Mutations of a nanobody against a Eubacteriales helix-turn-helix protein

The surface covered by the nanobody on its target, a helix-turn-helix protein from Eubacteriales, had three parts: a loop with an aspartate between prolines, a helix face mixing charged and hydrophobic side chains, and a terminal stretch of aspartate, phenylalanine and serine. Binding was never measured, and all structures and outcomes described here are computed predictions.

Target sequence, possibly one domain of the protein: MKETARGGYGIVYREIMRNPDIPPESKAIYAYLCSFAGNGDTCYPRVETMQKELCMGKQRFNKYMSILIDSGVVVREREKVGNLAGHNVYKITHRADFS

Starting nanobody sequence: QVQLQESGGGLVQAGGSLRLSCAASGTDSIIFRMGWYRQAPGKERELVAGISYTGYANYADSVKSRFTISRDNAKNTVYLQMNSLKPEDTAVYYCAALILGGGRRNYWGQGTQVTVSS

A model of the two together, with the target as the first chain:
Amino acid sequence: MKETARGGYGIVYREIMRNPDIPPESKAIYAYLCSFAGNGDTCYPRVETMQKELCMGKQRFNKYMSILIDSGVVVREREKVGNLAGHNVYKITHRADFS
Amino acid sequence: QVQLQESGGGLVQAGGSLRLSCAASGTDSIIFRMGWYRQAPGKERELVAGISYTGYANYADSVKSRFTISRDNAKNTVYLQMNSLKPEDTAVYYCAALILGGGRRNYWGQGTQVTVSS
């Protein structure tokens, strides 16, 4: 919690934010992920933290995140350590494909 | 398990109107985009109109201003109001749905015939 109130920022692409096919909730998740990616395209926020901070319940969050994943705007991968489940890695492509 | 059921086709005279409906069943996932394609004999299937979950609509140039697409997300149903029909609108009209959640999946209805007589 206490790195700083001014810690971090991210880059959101206008093309995604102007896309009328993307619901507002999906745009909010996208912007959240961008803020954690900083000037890069990769971030690792915990799902429970995102749900809490975006004020979205589990089902609502999963619903609108799936739009980002299935459109290719965000690639979600699980980082593995041996046979143990790791955490999610989010790679932001900034491109949507709904065709 | 997902099924798309079209209705509202038929025979109509040029200048007339028809309203097509397509109800989707068998899924709790977001039906991200629904729409209508048509195929006339000897021609390739072409997009007529589509509408996204947010209500954003797109139309083929040939039907713009004459056709209106709408959807009811609570009923998972898409509608196509076809006005000022022309003989060249004669085709089998197919409902299509793009469903997201656990991957991208496209579904098609069985088709409903629209015949516009001169």

Numbering runs sequentially along each chain and follows no antibody scheme. Each mutant was made from the incumbent, the best nanobody up to that point.

Binding was first evaluated for I30Q, R33H and T54R together. In the binder's CDR1, Ile30 had rested against target Lys63 and Ile67, and Arg33 had formed a salt bridge with target Asp21. In CDR2, Thr54 had hydrogen-bonded to the target's Pro20 backbone and touched its Pro23. The combination hurt predicted binding. The mutant could not be placed reliably on the target, so no contacts explained the loss.

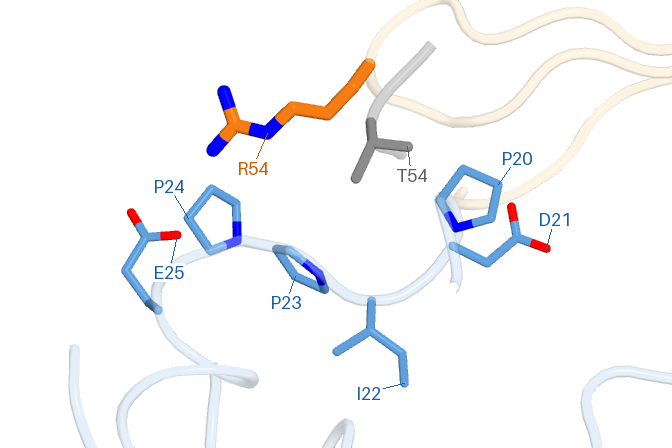
T54R near target Pro20, Asp21 and Pro23, with the old side chain gray, the new one orange and target residues blue. Each close-up shows one of several predicted models, with close polar atoms joined by dashes; the description keeps to bonds found in a majority of the models.

S52R replaced a CDR2 serine hydrogen-bonded to target Asp21. It came with two CDR3 mutations: G103K, where the backbone had bonded to target Asp70, and R104Y, where arginine had paired with target Asp97 and bonded to the target backbone at Asp97 and Ser99. Placed in the incumbent, these shifted modelled binding unfavorably. The resulting pose was uncertain, and the three effects could not be separated.

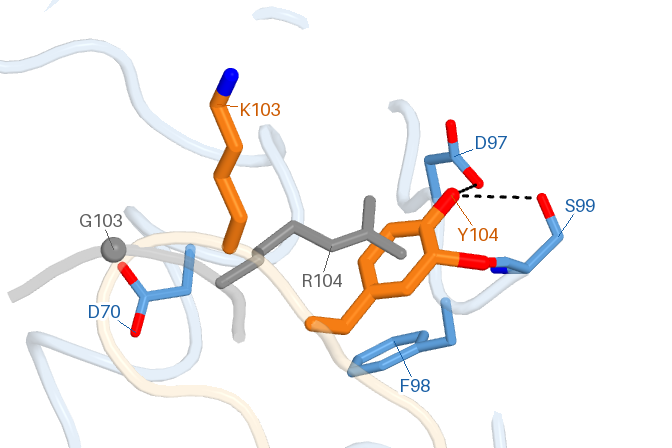
R104Y and G103K beside target Asp70, Asp97 and Ser99.

F32W enlarged a CDR1 ring that had lain against target Asp21, Ile67 and Phe98, while S52G and G103I changed the hydrogen-bond partners of target Asp21 and Asp70. Introduced into this binder, the set was a predicted setback. No dependable complex emerged, leaving crowding by the larger side chains only a possibility.

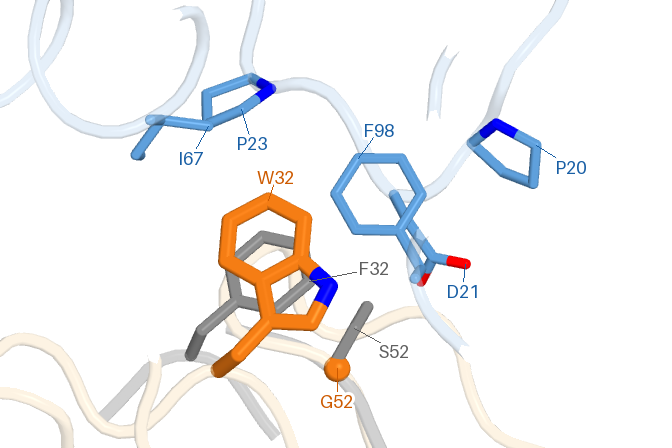
F32W and S52G with target Asp21, Ile67 and Phe98.

Binding was next evaluated for R33L alone, at the arginine paired with target Asp21. The mutation hurt computed binding and left the nanobody without a well-defined position. Leucine cannot complement a carboxylate, so the salt bridge had probably helped anchor the binder to this loop.

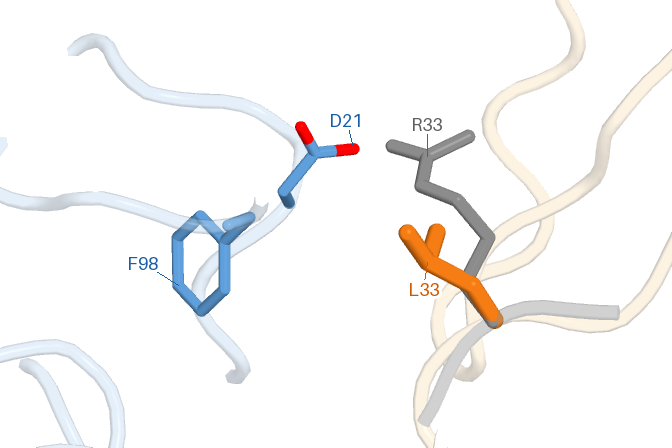
R33L beside target Asp21 and Phe98.

Y53L and Y56N replaced CDR2 tyrosines that had, respectively, hydrogen-bonded to target Lys63 and leaned on target Pro20. L98R changed a CDR3 leucine that had only grazed target Phe98. In the incumbent, the three moved predicted binding in an unfavorable direction. The modelled arrangement was too doubtful to reveal a cause.

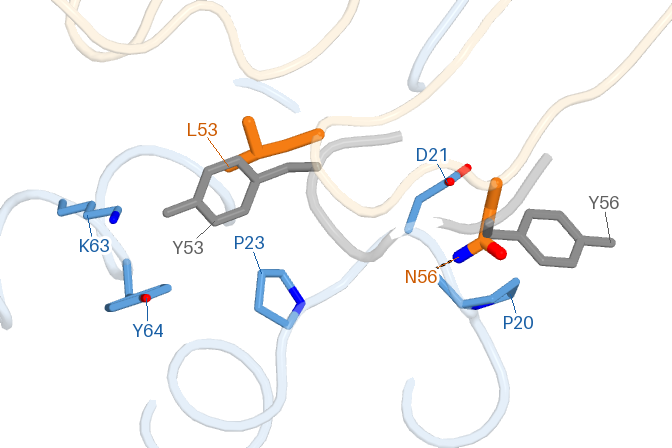
Y56N and Y53L near target Pro20, Lys63 and Tyr64.

S52Y and T54E altered the binder's hydrogen-bond partners for target Asp21 and Pro20, and G102M altered a CDR3 glycine in marginal contact with target Asp70. Together they were a setback for modelled binding. New contacts could not be assigned, although a bulky ring and an added negative charge may both have been ill suited to the acidic loop.

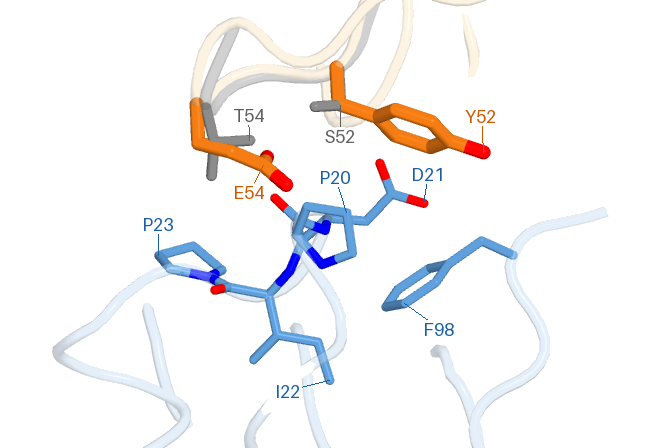
S52Y and T54E laid onto the earlier design's pose, near target Pro20, Asp21 and Pro23.

Binding was evaluated for G103M by itself, at the glycine whose backbone had bonded to target Asp70. It was predicted to hurt binding, and no trustworthy pose resulted. Glycine permits backbone turns that other residues resist, which may have mattered in this version of CDR3.

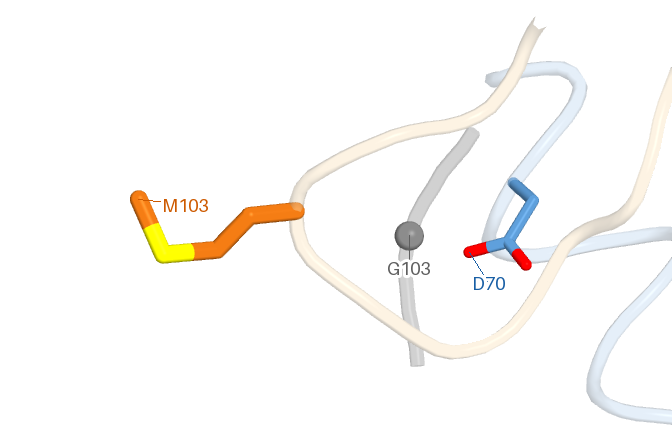
G103M laid onto the earlier design's pose, beside target Asp70.

R33L and R104V removed the arginines paired with target Asp21 and Asp97, and G103H replaced the glycine bonded to target Asp70. When placed in the incumbent, they shifted computed binding unfavorably. The pose was unresolved, but R33L had been harmful alone and might have sufficed. The starting nanobody remained the incumbent.

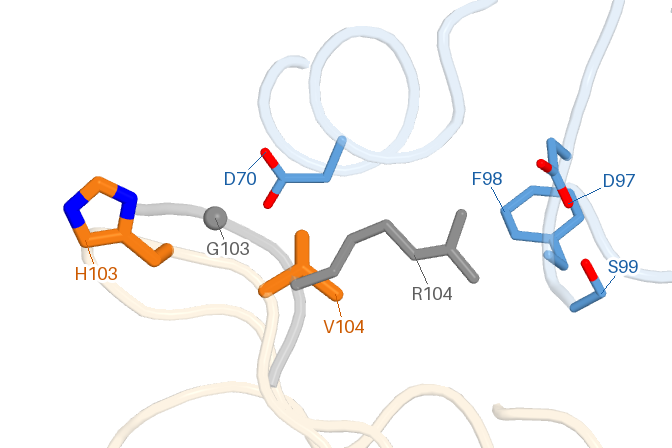
R104V and G103H laid onto the earlier design's pose, near target Asp70, Asp97 and Ser99.

S52A removed the hydroxyl from the serine bonded to target Asp21. In CDR3, L100K replaced a leucine lying against target Ile67 and Asp70, and G101K a glycine whose backbone had bonded to that same Asp70. Introduced into this binder, the three were a large predicted improvement, and all were carried forward.

Binder Lys100 formed a salt bridge with target Asp97, Ala52 still touched target Asp21, and Lys101 found no steady partner. Binder Phe32 moved from target Asp21 and Ile67 to Asp70 and Ser71, Tyr53 settled against target Ile67, and Gly103 lost its hydrogen bond. The new charge pair was a plausible contributor, though this mutant alone could not apportion the gain.

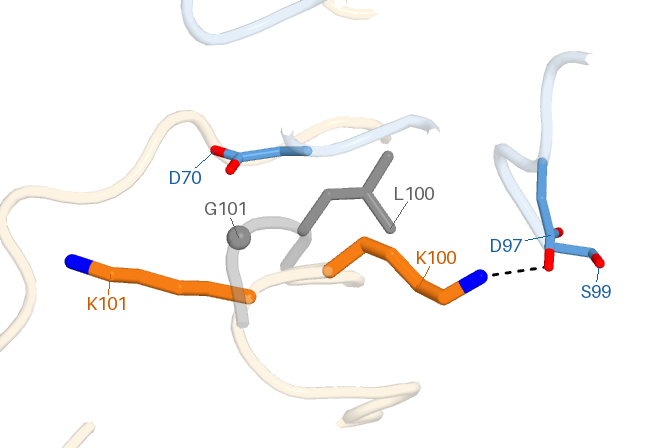
L100K and G101K near target Asp70, Asp97 and Ser99, with the old binder laid onto the new pose.

Binding was then evaluated for F32Q, at the ring now touching target Asp70, Ser71 and Phe98. The mutation hurt predicted binding. Binder Gln32 kept only the contact with target Phe98, suggesting that a polar amide filled this partly hydrophobic site less well.

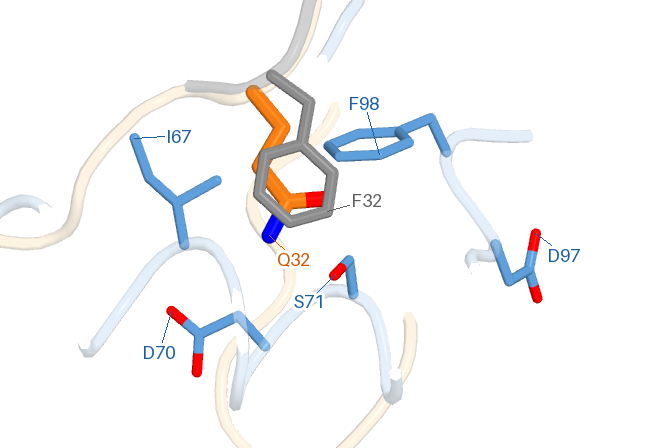
F32Q among target Asp70, Ser71 and Phe98.

I30L changed the binder's contact with target Lys63 and Ile67, Y56N its contact with target Pro20, and R104W an arginine that now touched target Ser99 and bonded to its backbone. Placed in the incumbent, they shifted modelled binding sharply for the worse. With no credible pose, the damage could not be traced to any one position.

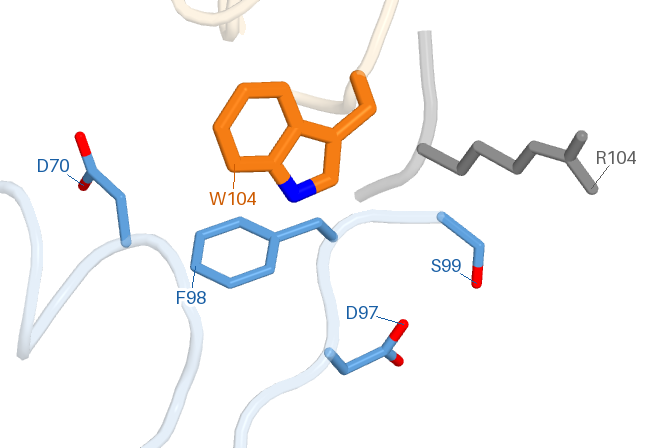
R104W near target Asp97, Phe98 and Ser99.

K100L restored the original leucine in place of the lysine paired with target Asp97. In this binder, it was a large setback for computed binding. Leu100 lay against target Asp70, Ser71 and Phe98, but the salt bridge was gone. Binder Phe32, Tyr53 and Thr54 also lost contact with target Ser71, Ile67 and Ile22, respectively. This reversal isolated the lysine's importance and suggested that its charge helped seat the wider interface.

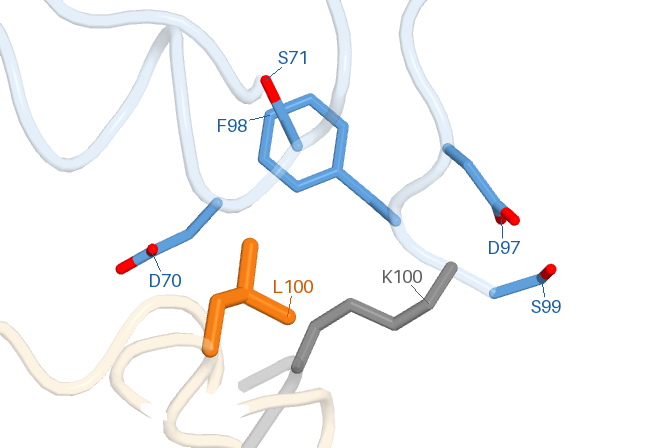
K100L with target Asp70, Ser71, Asp97 and Phe98.

Binding was evaluated for F32L, another replacement of the ring against target Asp70, Ser71 and Phe98. It helped predicted binding, and the mutant became the incumbent. Binder Leu32 touched target Ile67, Asp70 and Phe98. A smaller, branched hydrocarbon probably fitted between the helix and the target's phenylalanine better than the ring did, while keeping the nonpolar character that glutamine lacked.

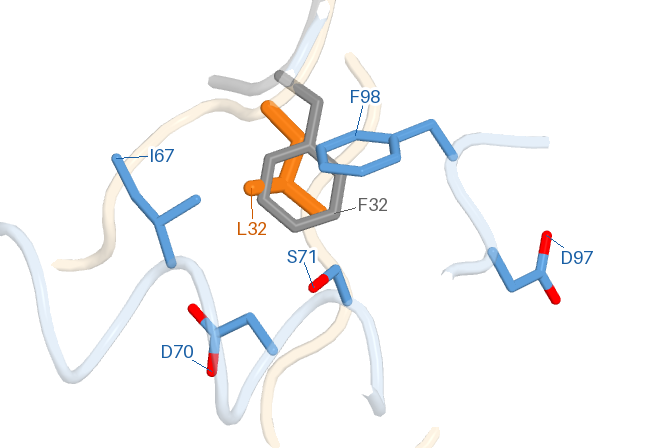
F32L among target Ile67, Asp70 and Phe98.

Y53L and Y56H changed the tyrosines resting on target Ile67 and Pro20. K100D reversed the charge of a lysine that now touched target Asp70 and held target Asp97 by both side chain and backbone. In the incumbent, the set caused a strongly unfavorable shift in predicted binding. The geometry was indeterminate; repulsion from the target's aspartates was plausible, but the tyrosine replacements may also have contributed.

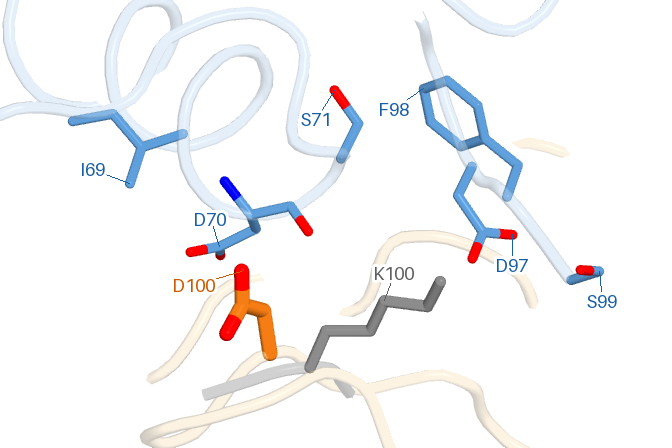
K100D laid onto the earlier design's pose, near target Asp70 and Asp97.

I30L and R33Y altered the binder's contacts with target Lys63 and Ile67 and its salt bridge to target Asp21. T54V replaced a threonine bonded to the target's Pro20 backbone and nestled against its Asp21, Ile22 and Pro23. Introduced together, they were a large predicted setback. No reliable placement was found, possibly because two polar attachments to the same loop had been changed at once.

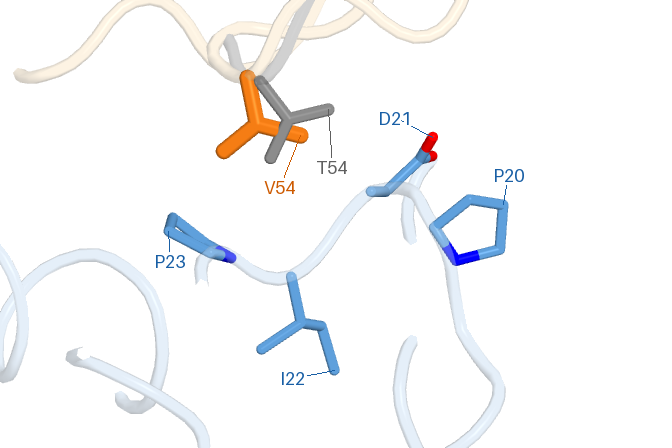
T54V laid onto the earlier design's pose, beside target Pro20 through Pro23.

Binding was evaluated for K100L in the Leu32 background, again removing the lysine that engaged target Asp70 and Asp97. It greatly hurt modelled binding. Leu100 touched target Asp70, Ser71 and Phe98, while binder Leu32, Tyr53 and Thr54 lost contact with target Asp70, Ile67 and Asp21, respectively. Binder Arg104 regained its salt bridge with target Asp97, but a charge supplied from that position apparently could not substitute for the lysine.

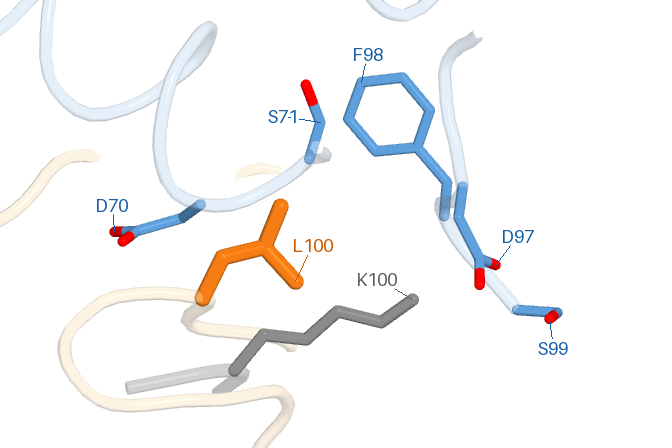
K100L beside target Asp70, Ser71, Asp97 and Phe98.

L32M changed the leucine against target Ile67, Asp70 and Phe98, L98F enlarged another binder leucine touching target Phe98, and K100H replaced the partner of target Asp97. When placed in the incumbent, they shifted computed binding very unfavorably. The contacts could not be resolved. Histidine is shorter than lysine and mostly uncharged, so a lost salt bridge was one possible cause.

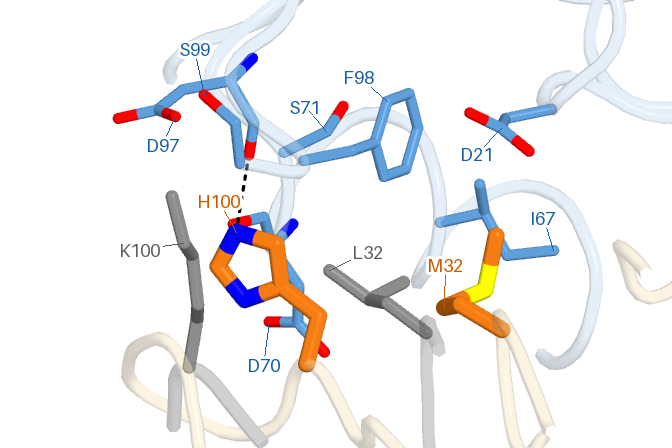
K100H and L32M near target Ile67, Asp70, Asp97 and Phe98.

L32F restored the ring at the site facing target Ile67, Asp70 and Phe98, A52S restored the serine beside target Asp21, and Y53S shortened the side chain lying on target Ile67. In this binder, the combination was a large setback for predicted binding and gave no clear pose. Undoing the favorable F32L probably explained some of the loss, but the other mutations were not isolated.

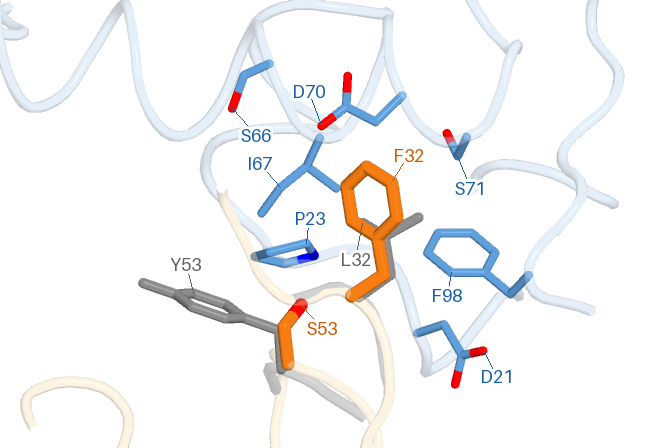
L32F and Y53S laid onto the earlier design's pose, near target Ile67, Asp70 and Phe98.

Binding was evaluated for Y56N alone, at the tyrosine against target Pro20. It made little predicted difference either way, and the incumbent was kept. Binder Asn56 retained the proline contact and added a hydrogen bond to target Asp21, perhaps offsetting the missing ring. The earlier losses involving Y56N may therefore have come from its companion mutations, although the backgrounds differed.

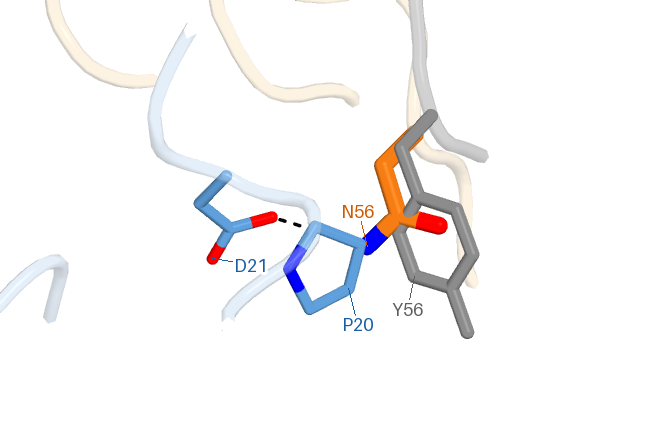
Y56N beside target Pro20 and Asp21.

The best design overall carried F32L, S52A, L100K and G101K. It was predicted to bind far better than the starting nanobody, with moderate confidence in the modelled interface.

Final nanobody sequence: QVQLQESGGGLVQAGGSLRLSCAASGTDSIILRMGWYRQAPGKERELVAGIAYTGYANYADSVKSRFTISRDNAKNTVYLQMNSLKPEDTAVYYCAALIKKGGRRNYWGQGTQVTVSS

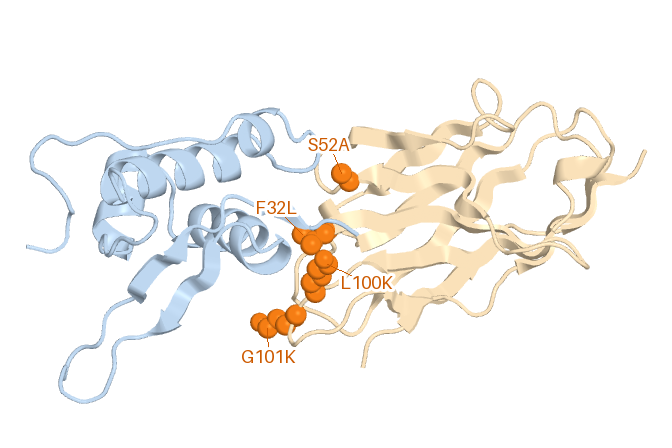
The whole final complex, with the target pale blue, the binder pale orange and side chains that differ from the start as orange spheres.

The predictions most clearly favored lysine at binder position 100, paired with target Asp97, and leucine at position 32, against target Ile67 and Phe98. They also favored arginine at position 33, paired with target Asp21. Binder Ile30 and Tyr53 covered the target helix, Thr54 bonded to the proline-containing loop, and Leu98 met target Phe98, although these positions were varied only in combinations. Binder Ala52 and Lys101 were never shown to help individually, and position 56 accepted tyrosine or asparagine. The models argued against leucine in place of either charged anchor, glutamine at position 32 and, in the starting CDR3, methionine in place of Gly103. Overall, they favored a compact hydrophobic contact flanked by positive charges that reached target Asp21 and Asp97.